Mutating a nanobody against a GST N-terminal domain-containing protein

The target was a GST N-terminal domain-containing protein, with this sequence: MFVKALRVGLGQLIIFIDFITRPRKQQRPVAAQTQVEQAAKGLTLYQFHACPFCVKTRRTLRRLNVPVALRDAKNNEQDRQTLLEQGGKIKVPCLRIEENGQTTWMYESKVIIEYLDKRFAAA

The starting nanobody, numbered sequentially along its chain: DVQLVESGGGVVQPGGSLRLSCVASGYTSSIILMGWYRQAPGKEREKVAHILSPRNTSYADSAKGRFTISRDESKNTVYLQMNSLRPEDTAAYYCRALGASPTGGYWGQGTLVTVSS

Predicted starting complex, target first:
Amino acid sequence: MFVKALRVGLGQLIIFIDFITRPRKQQRPVAAQTQVEQAAKGLTLYQFHACPFCVKTRRTLRRLNVPVALRDAKNNEQDRQTLLEQGGKIKVPCLRIEENGQTTWMYESKVIIEYLDKRFAAA
Amino acid sequence: DVQLVESGGGVVQPGGSLRLSCVASGYTSSIILMGWYRQAPGKEREKVAHILSPRNTSYADSAKGRFTISRDESKNTVYLQMNSLRPEDTAAYYCRALGASPTGGYWGQGTLVTVSS
């Protein structure tokens, strides 16, 4: 019980710190933001909520103001199975990119973050 | 349309080396990621390596330590240096480029690599 309470407390602390330190969203003209939101429909982030690398990736998405769908690969068995079977391994964060009938499963937070920056920072 | 042209495939003995090249042309937006995939007969296409920048590369476990991906952004060309080749590396190797456009990624026609004694 005490060990479980510590893990829950640390997880909640991480989430709380992330919330109060969250980056400001990038502002765009309405037309540009609409294009970003259309592009985001093809993007899905498989993640664990309290994973530090996933937190870093979600913070990047917030800063860039890109509303990417999130999937819970820790607690949702189907999302975890999809990540394993289609992505190839249960490792998070993983960005699924579905565009022009093609799907890319992009692992590693450093790769995902640079991809998002290059794609959306100037948008 | 974007076209990707691979070259450098061939037949090599185990332990040998090959260098693959892929040139991208016809793009209307920035190419963000370039990479290599491979498909052996009867198997699914799998990632070999990706590159976004000189300091941001990613390799499949099977390629780590033996393969090196590099990119010349001025020429929109990606290279795959393959060393210490093994028979299990035999496959069609495909170049991939992923751009800023929501219309997605592009694939090359492939170049065949055969590793046999």

All structures and binding effects here were computed, and none was measured.

The first candidate put alanine in place of the binder's Leu52 (CDR2) and threonine in place of Leu98 (CDR3). Leu52 had rested against the target's Val111, Glu114 and Tyr115, with a backbone hydrogen bond to Lys118, while Leu98 grazed target Ile97, Met106 and Tyr115. Relative to the parent, meaning the best design so far, this was a much poorer predicted binder. It had no reliable pose. Both mutations removed hydrophobic bulk, but their effects could not be separated.

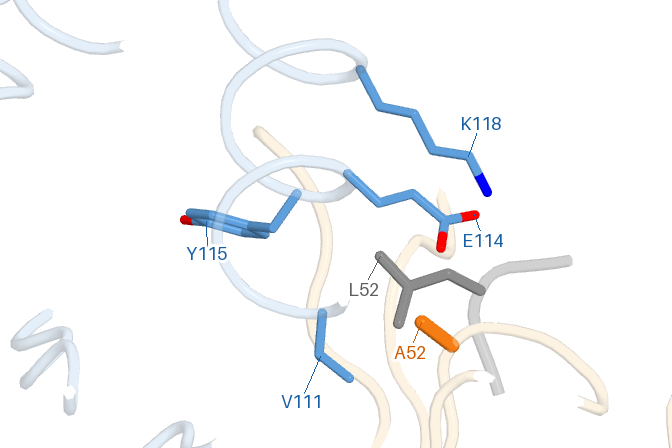
Alanine (orange) in place of Leu52 (gray), with target Val111, Glu114, Tyr115 and Lys118 in blue. Throughout, dashed lines are the polar contacts of just the one model drawn; the discussion ignores those that don't recur across predictions.

Next came isoleucine alone in place of the lightly touching Leu98. Predicted binding was severely impaired, and the complex could not be placed with confidence. The two residues are isomers, so shape probably mattered, though such slight contacts hardly explained the loss.

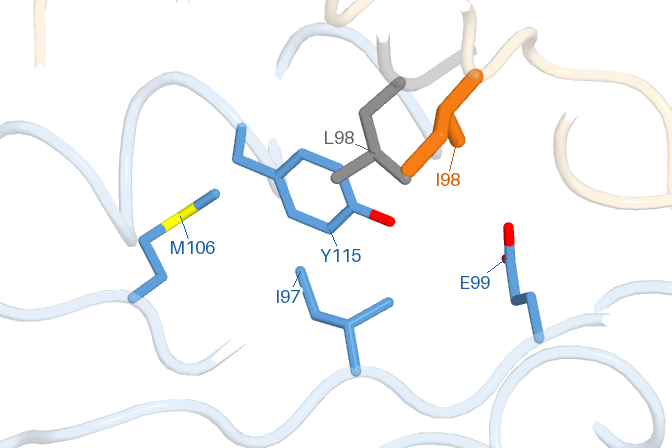
Isoleucine in place of Leu98, near target Ile97, Met106 and Tyr115.

With isoleucine in place of Leu52, on the target helix bearing Val111 and Tyr115, the variant showed better predicted binding and became the parent. Ile52 kept the packing and extended it to target Lys118, although the backbone hydrogen bond dropped out. Its earlier branch may have fitted the helix surface more closely.

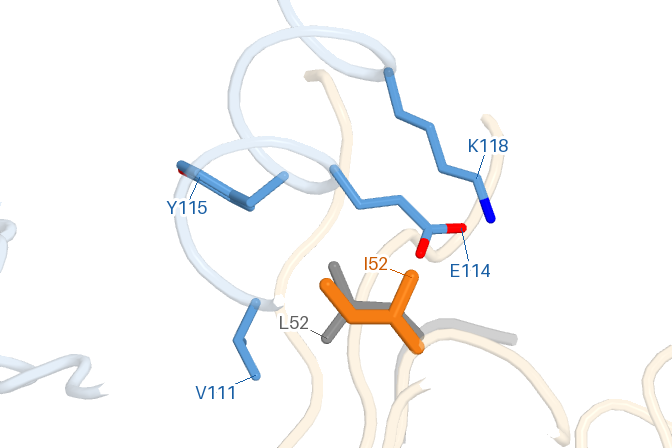
Isoleucine in place of Leu52, against target Val111, Glu114, Tyr115 and Lys118.

Glycine then went in place of CDR3's Arg96, which had hydrogen-bonded to the target's Thr104 and the backbone of Thr103. This sharply lowered predicted affinity. Gly96 made no lasting contact, suggesting that a long donor side chain was needed to reach that strand. Glycine may also have loosened the loop.

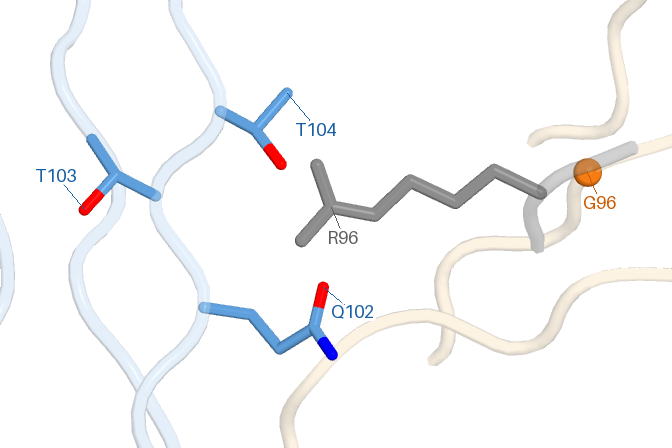
Glycine in place of Arg96, beside target Gln102, Thr103 and Thr104.

In CDR1, leucine was tried in place of Ile32, which lay against target Tyr115, Lys118 and Arg119. In the model, this appeared to leave the binder far worse at binding. No dependable pose emerged, so any explanation based on altered branching was only a guess.

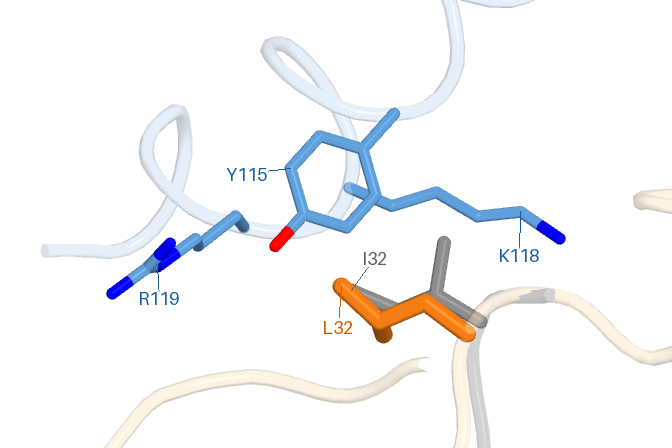
Leucine in place of Ile32, by target Tyr115, Lys118 and Arg119.

Another candidate had serine in place of Leu98, which in this parent packed against the target's Thr104 and Tyr115. That likely made it a much looser binder. The pose was uncertain, and a small polar side chain plausibly left that patch uncovered.

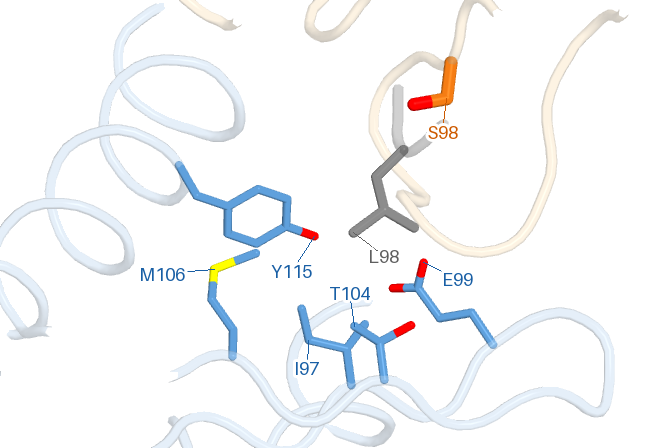
Serine in place of Leu98, near target Thr104, Met106 and Tyr115.

Isoleucine in place of Arg55, a CDR2 residue that brushed target Lys110, was paired with methionine in place of Leu98, over target Thr104 and Tyr115. Against the parent, the pair made a far poorer predicted binder. No convincing complex formed in the model. Methionine kept position 98 hydrophobic but changed its shape, though losing the arginine could also have been responsible.

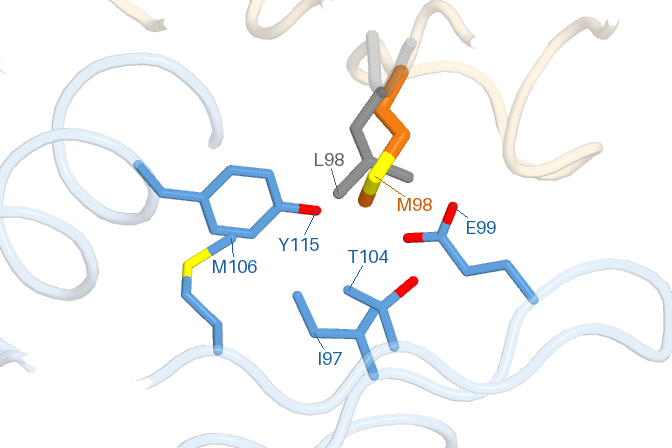
Methionine in place of Leu98, near target Thr104, Met106 and Tyr115.

Phenylalanine went in place of the binder's Gly104, a CDR3 residue that just reached target Glu99 and Asn100. Predicted binding was essentially preserved, and the parent stayed. The ring only skimmed those residues and Gln102, while the binder's Gly105 gained a backbone hydrogen bond to that glutamine. This edge of the interface seemed to have room for bulk without rewarding it.

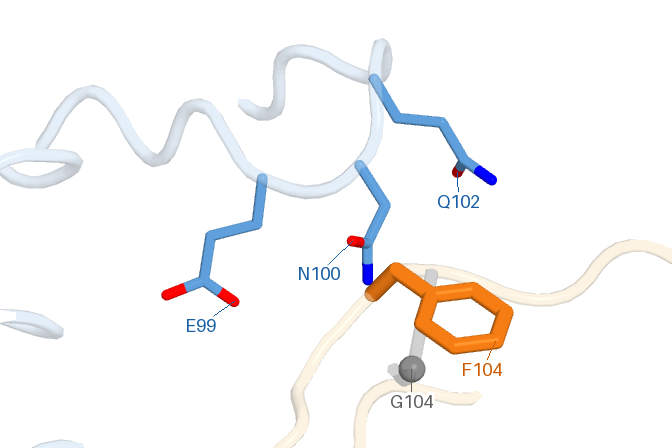
Phenylalanine in place of Gly104, near target Glu99, Asn100 and Gln102.

With alanine in place of CDR2's Ser58, a hydrogen-bond partner of target Glu108, the variant showed poorer predicted binding. Ala58 had no persistent contact. The binder's Ala100 picked up a backbone bond to target Arg119, which apparently did not make up for the missing hydroxyl.

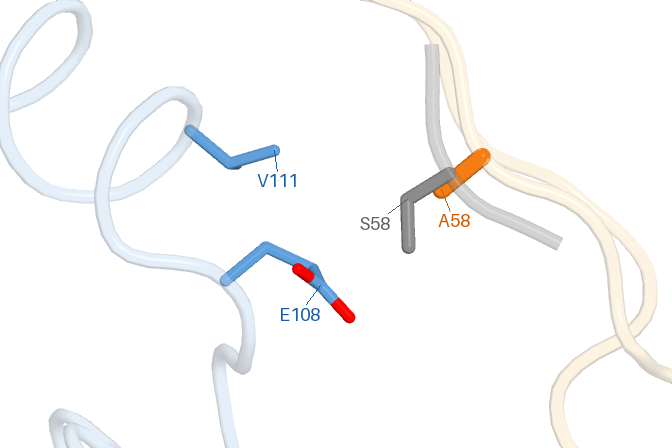
Alanine in place of Ser58, beside target Glu108 and Val111.

Isoleucine was next tried in place of CDR3's Pro102, which lightly touched target Glu99, Asn100 and Arg119. It greatly reduced predicted affinity. Ile102 grazed only Glu99. So little contact was lost that proline's real job may have been to hold the loop's shape.

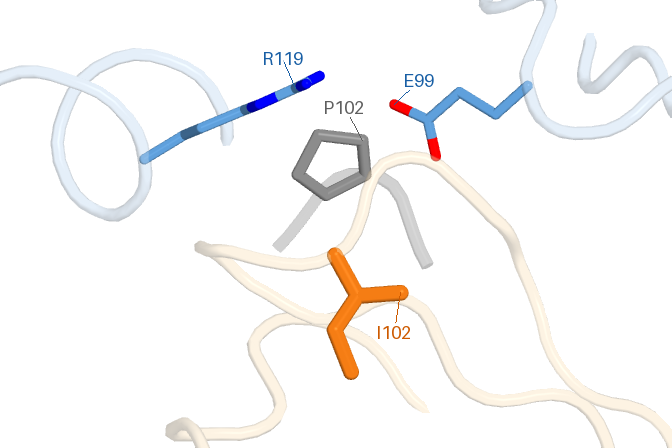
Isoleucine in place of Pro102, near target Glu99 and Arg119.

Phenylalanine in place of Leu98 offered a larger hydrophobe to the target's Thr104 and Tyr115. The modelled binder appeared far worse at binding, with no trustworthy pose. Together with the isoleucine and serine results, this suggested a need for leucine's particular shape.

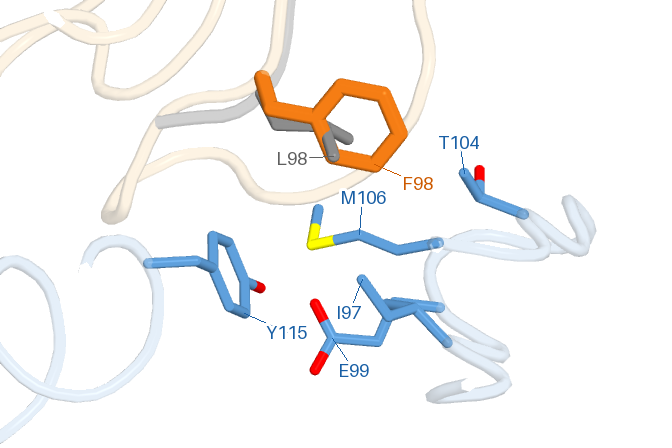
Phenylalanine in place of Leu98, near target Thr104, Met106 and Tyr115.

Arginine then went in place of CDR3's Ala100, which in the parent had only slight contact with target Arg119. This likely made a tighter binder, and it became the parent. Arg100 hydrogen-bonded to the backbone of target Lys118 and, through its own backbone, to Arg119. The binder's Ile52 regained its backbone bond to Lys118 but lost packing on that residue and Val111. Carbonyls near a helix's end are often free to accept hydrogen bonds, which may explain why arginine suited a spot beside two positive residues.

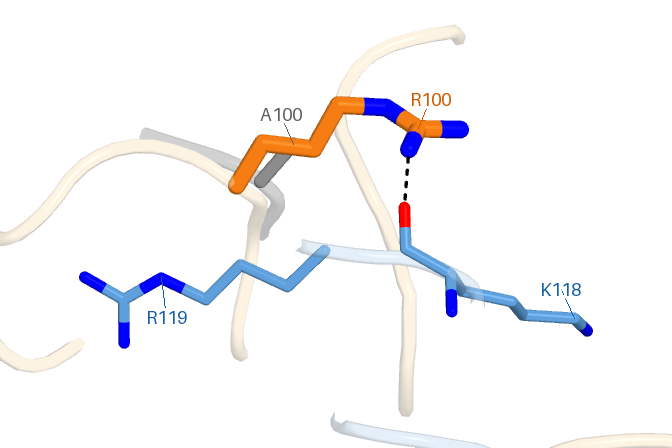
Arginine in place of Ala100, beside target Lys118 and Arg119.

The next candidate combined leucine in place of Ile32, against target Tyr115, Lys118 and Arg119, with glutamate in place of Ser58, the partner of target Glu108. Relative to the parent it was a better predicted binder, and both mutations were carried forward. Leu32 kept the same three contacts. Glu58 lay along target Met106, Tyr107 and Glu108 and hydrogen-bonded to Tyr107's backbone. The binder's Leu33 gained packing on Met106, Lys47 bonded to the backbone of target Trp105, and Ile52 recovered Val111, while Asn56 lost a bond to the backbone of target Lys110.

Glutamate's reach to the strand may have outweighed having another acid nearby. Still, it was never tested alone, and Leu32 had fared badly in an earlier parent, so neither mutation could take sole credit.

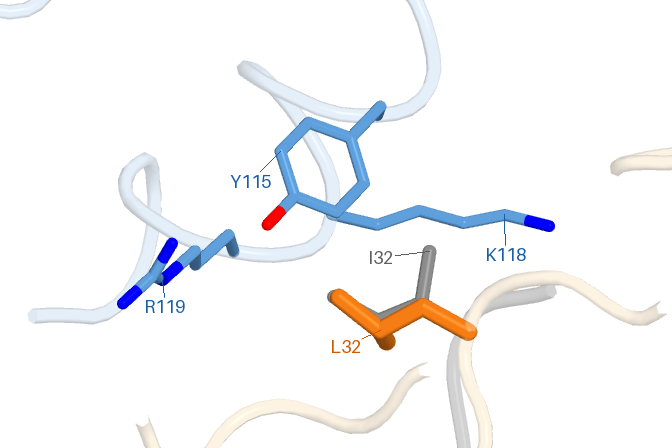
Leucine in place of Ile32, against target Tyr115, Lys118 and Arg119.

Glutamine was put in place of CDR2's Asn56, which packed against target Lys110 and hydrogen-bonded to Glu114. Predicted binding was impaired. Gln56 kept the packing but lost the bond, probably because the extra methylene moved its amide out of position.

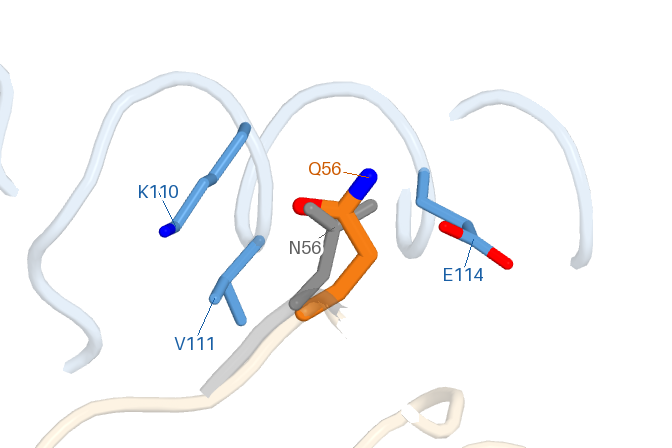
Glutamine in place of Asn56, near target Lys110, Val111 and Glu114.

Serine in place of Leu98 was tried again in the current parent, where the leucine rested on target Thr104. The variant showed far poorer predicted binding and had no reliable pose. The gains elsewhere apparently had not made this leucine dispensable.

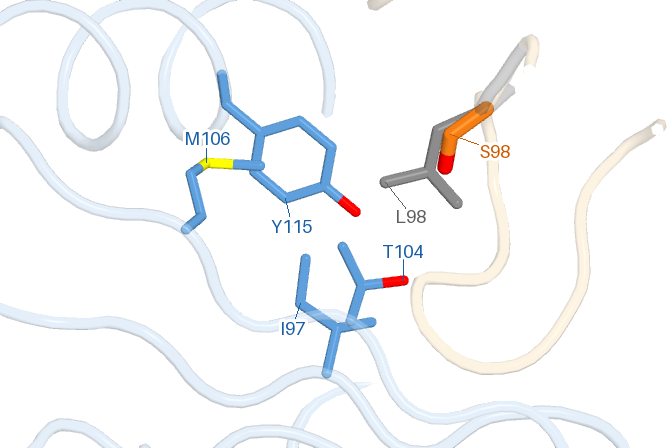
Serine in place of Leu98, laid onto the earlier design's pose near target Thr104, Met106 and Tyr115.

Leucine then went in place of Arg100, which bonded to target Lys118 and Arg119. This lowered predicted affinity by a wide margin. Leu100 kept the backbone bond to Arg119 but could not donate one to Lys118. The binder's Glu58 also lost target Met106 and Tyr59 lost a backbone bond to target Lys89, although Arg96 gained a bond to Gln102. As with alanine, the lack of a side-chain donor probably counted.

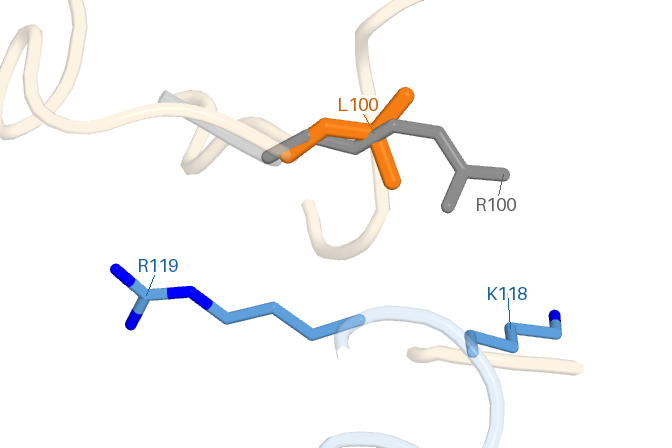
Leucine in place of Arg100, beside target Lys118 and Arg119.

The best design overall carried Leu32, Ile52, Glu58 and Arg100. It had a confidently modelled interface and was predicted to bind far better than the start.

Its sequence: DVQLVESGGGVVQPGGSLRLSCVASGYTSSILLMGWYRQAPGKEREKVAHIISPRNTEYADSAKGRFTISRDESKNTVYLQMNSLRPEDTAAYYCRALGRSPTGGYWGQGTLVTVSS

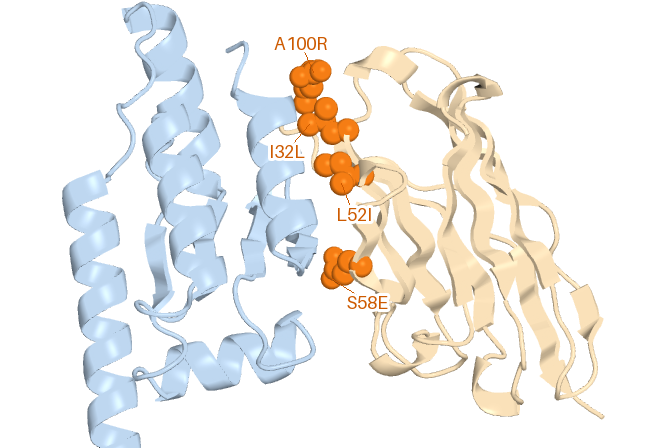
The final complex, with the target pale blue, the binder pale orange and the side chains that differ from the start as orange spheres.

Against this target, the predictions favored covering the helix from Val111 to Arg119 with branched hydrophobes: isoleucine at binder position 52, and leucine at 32 only in the company of Glu58 and Arg100. They favored short polar residues, Ser53 and Asn56, facing target Glu114, and arginine at 100 reaching the helix's end. Along the target's strand they favored Arg96 and Leu98 at Thr104, and Glu58, as part of its pair, at Met106 to Glu108.

The changes to avoid were replacing Leu98 or Pro102, lengthening Asn56, and stripping the hydrogen-bonding side chains from positions 58, 96 or 100. Added bulk at binder position 104 brought no predicted gain.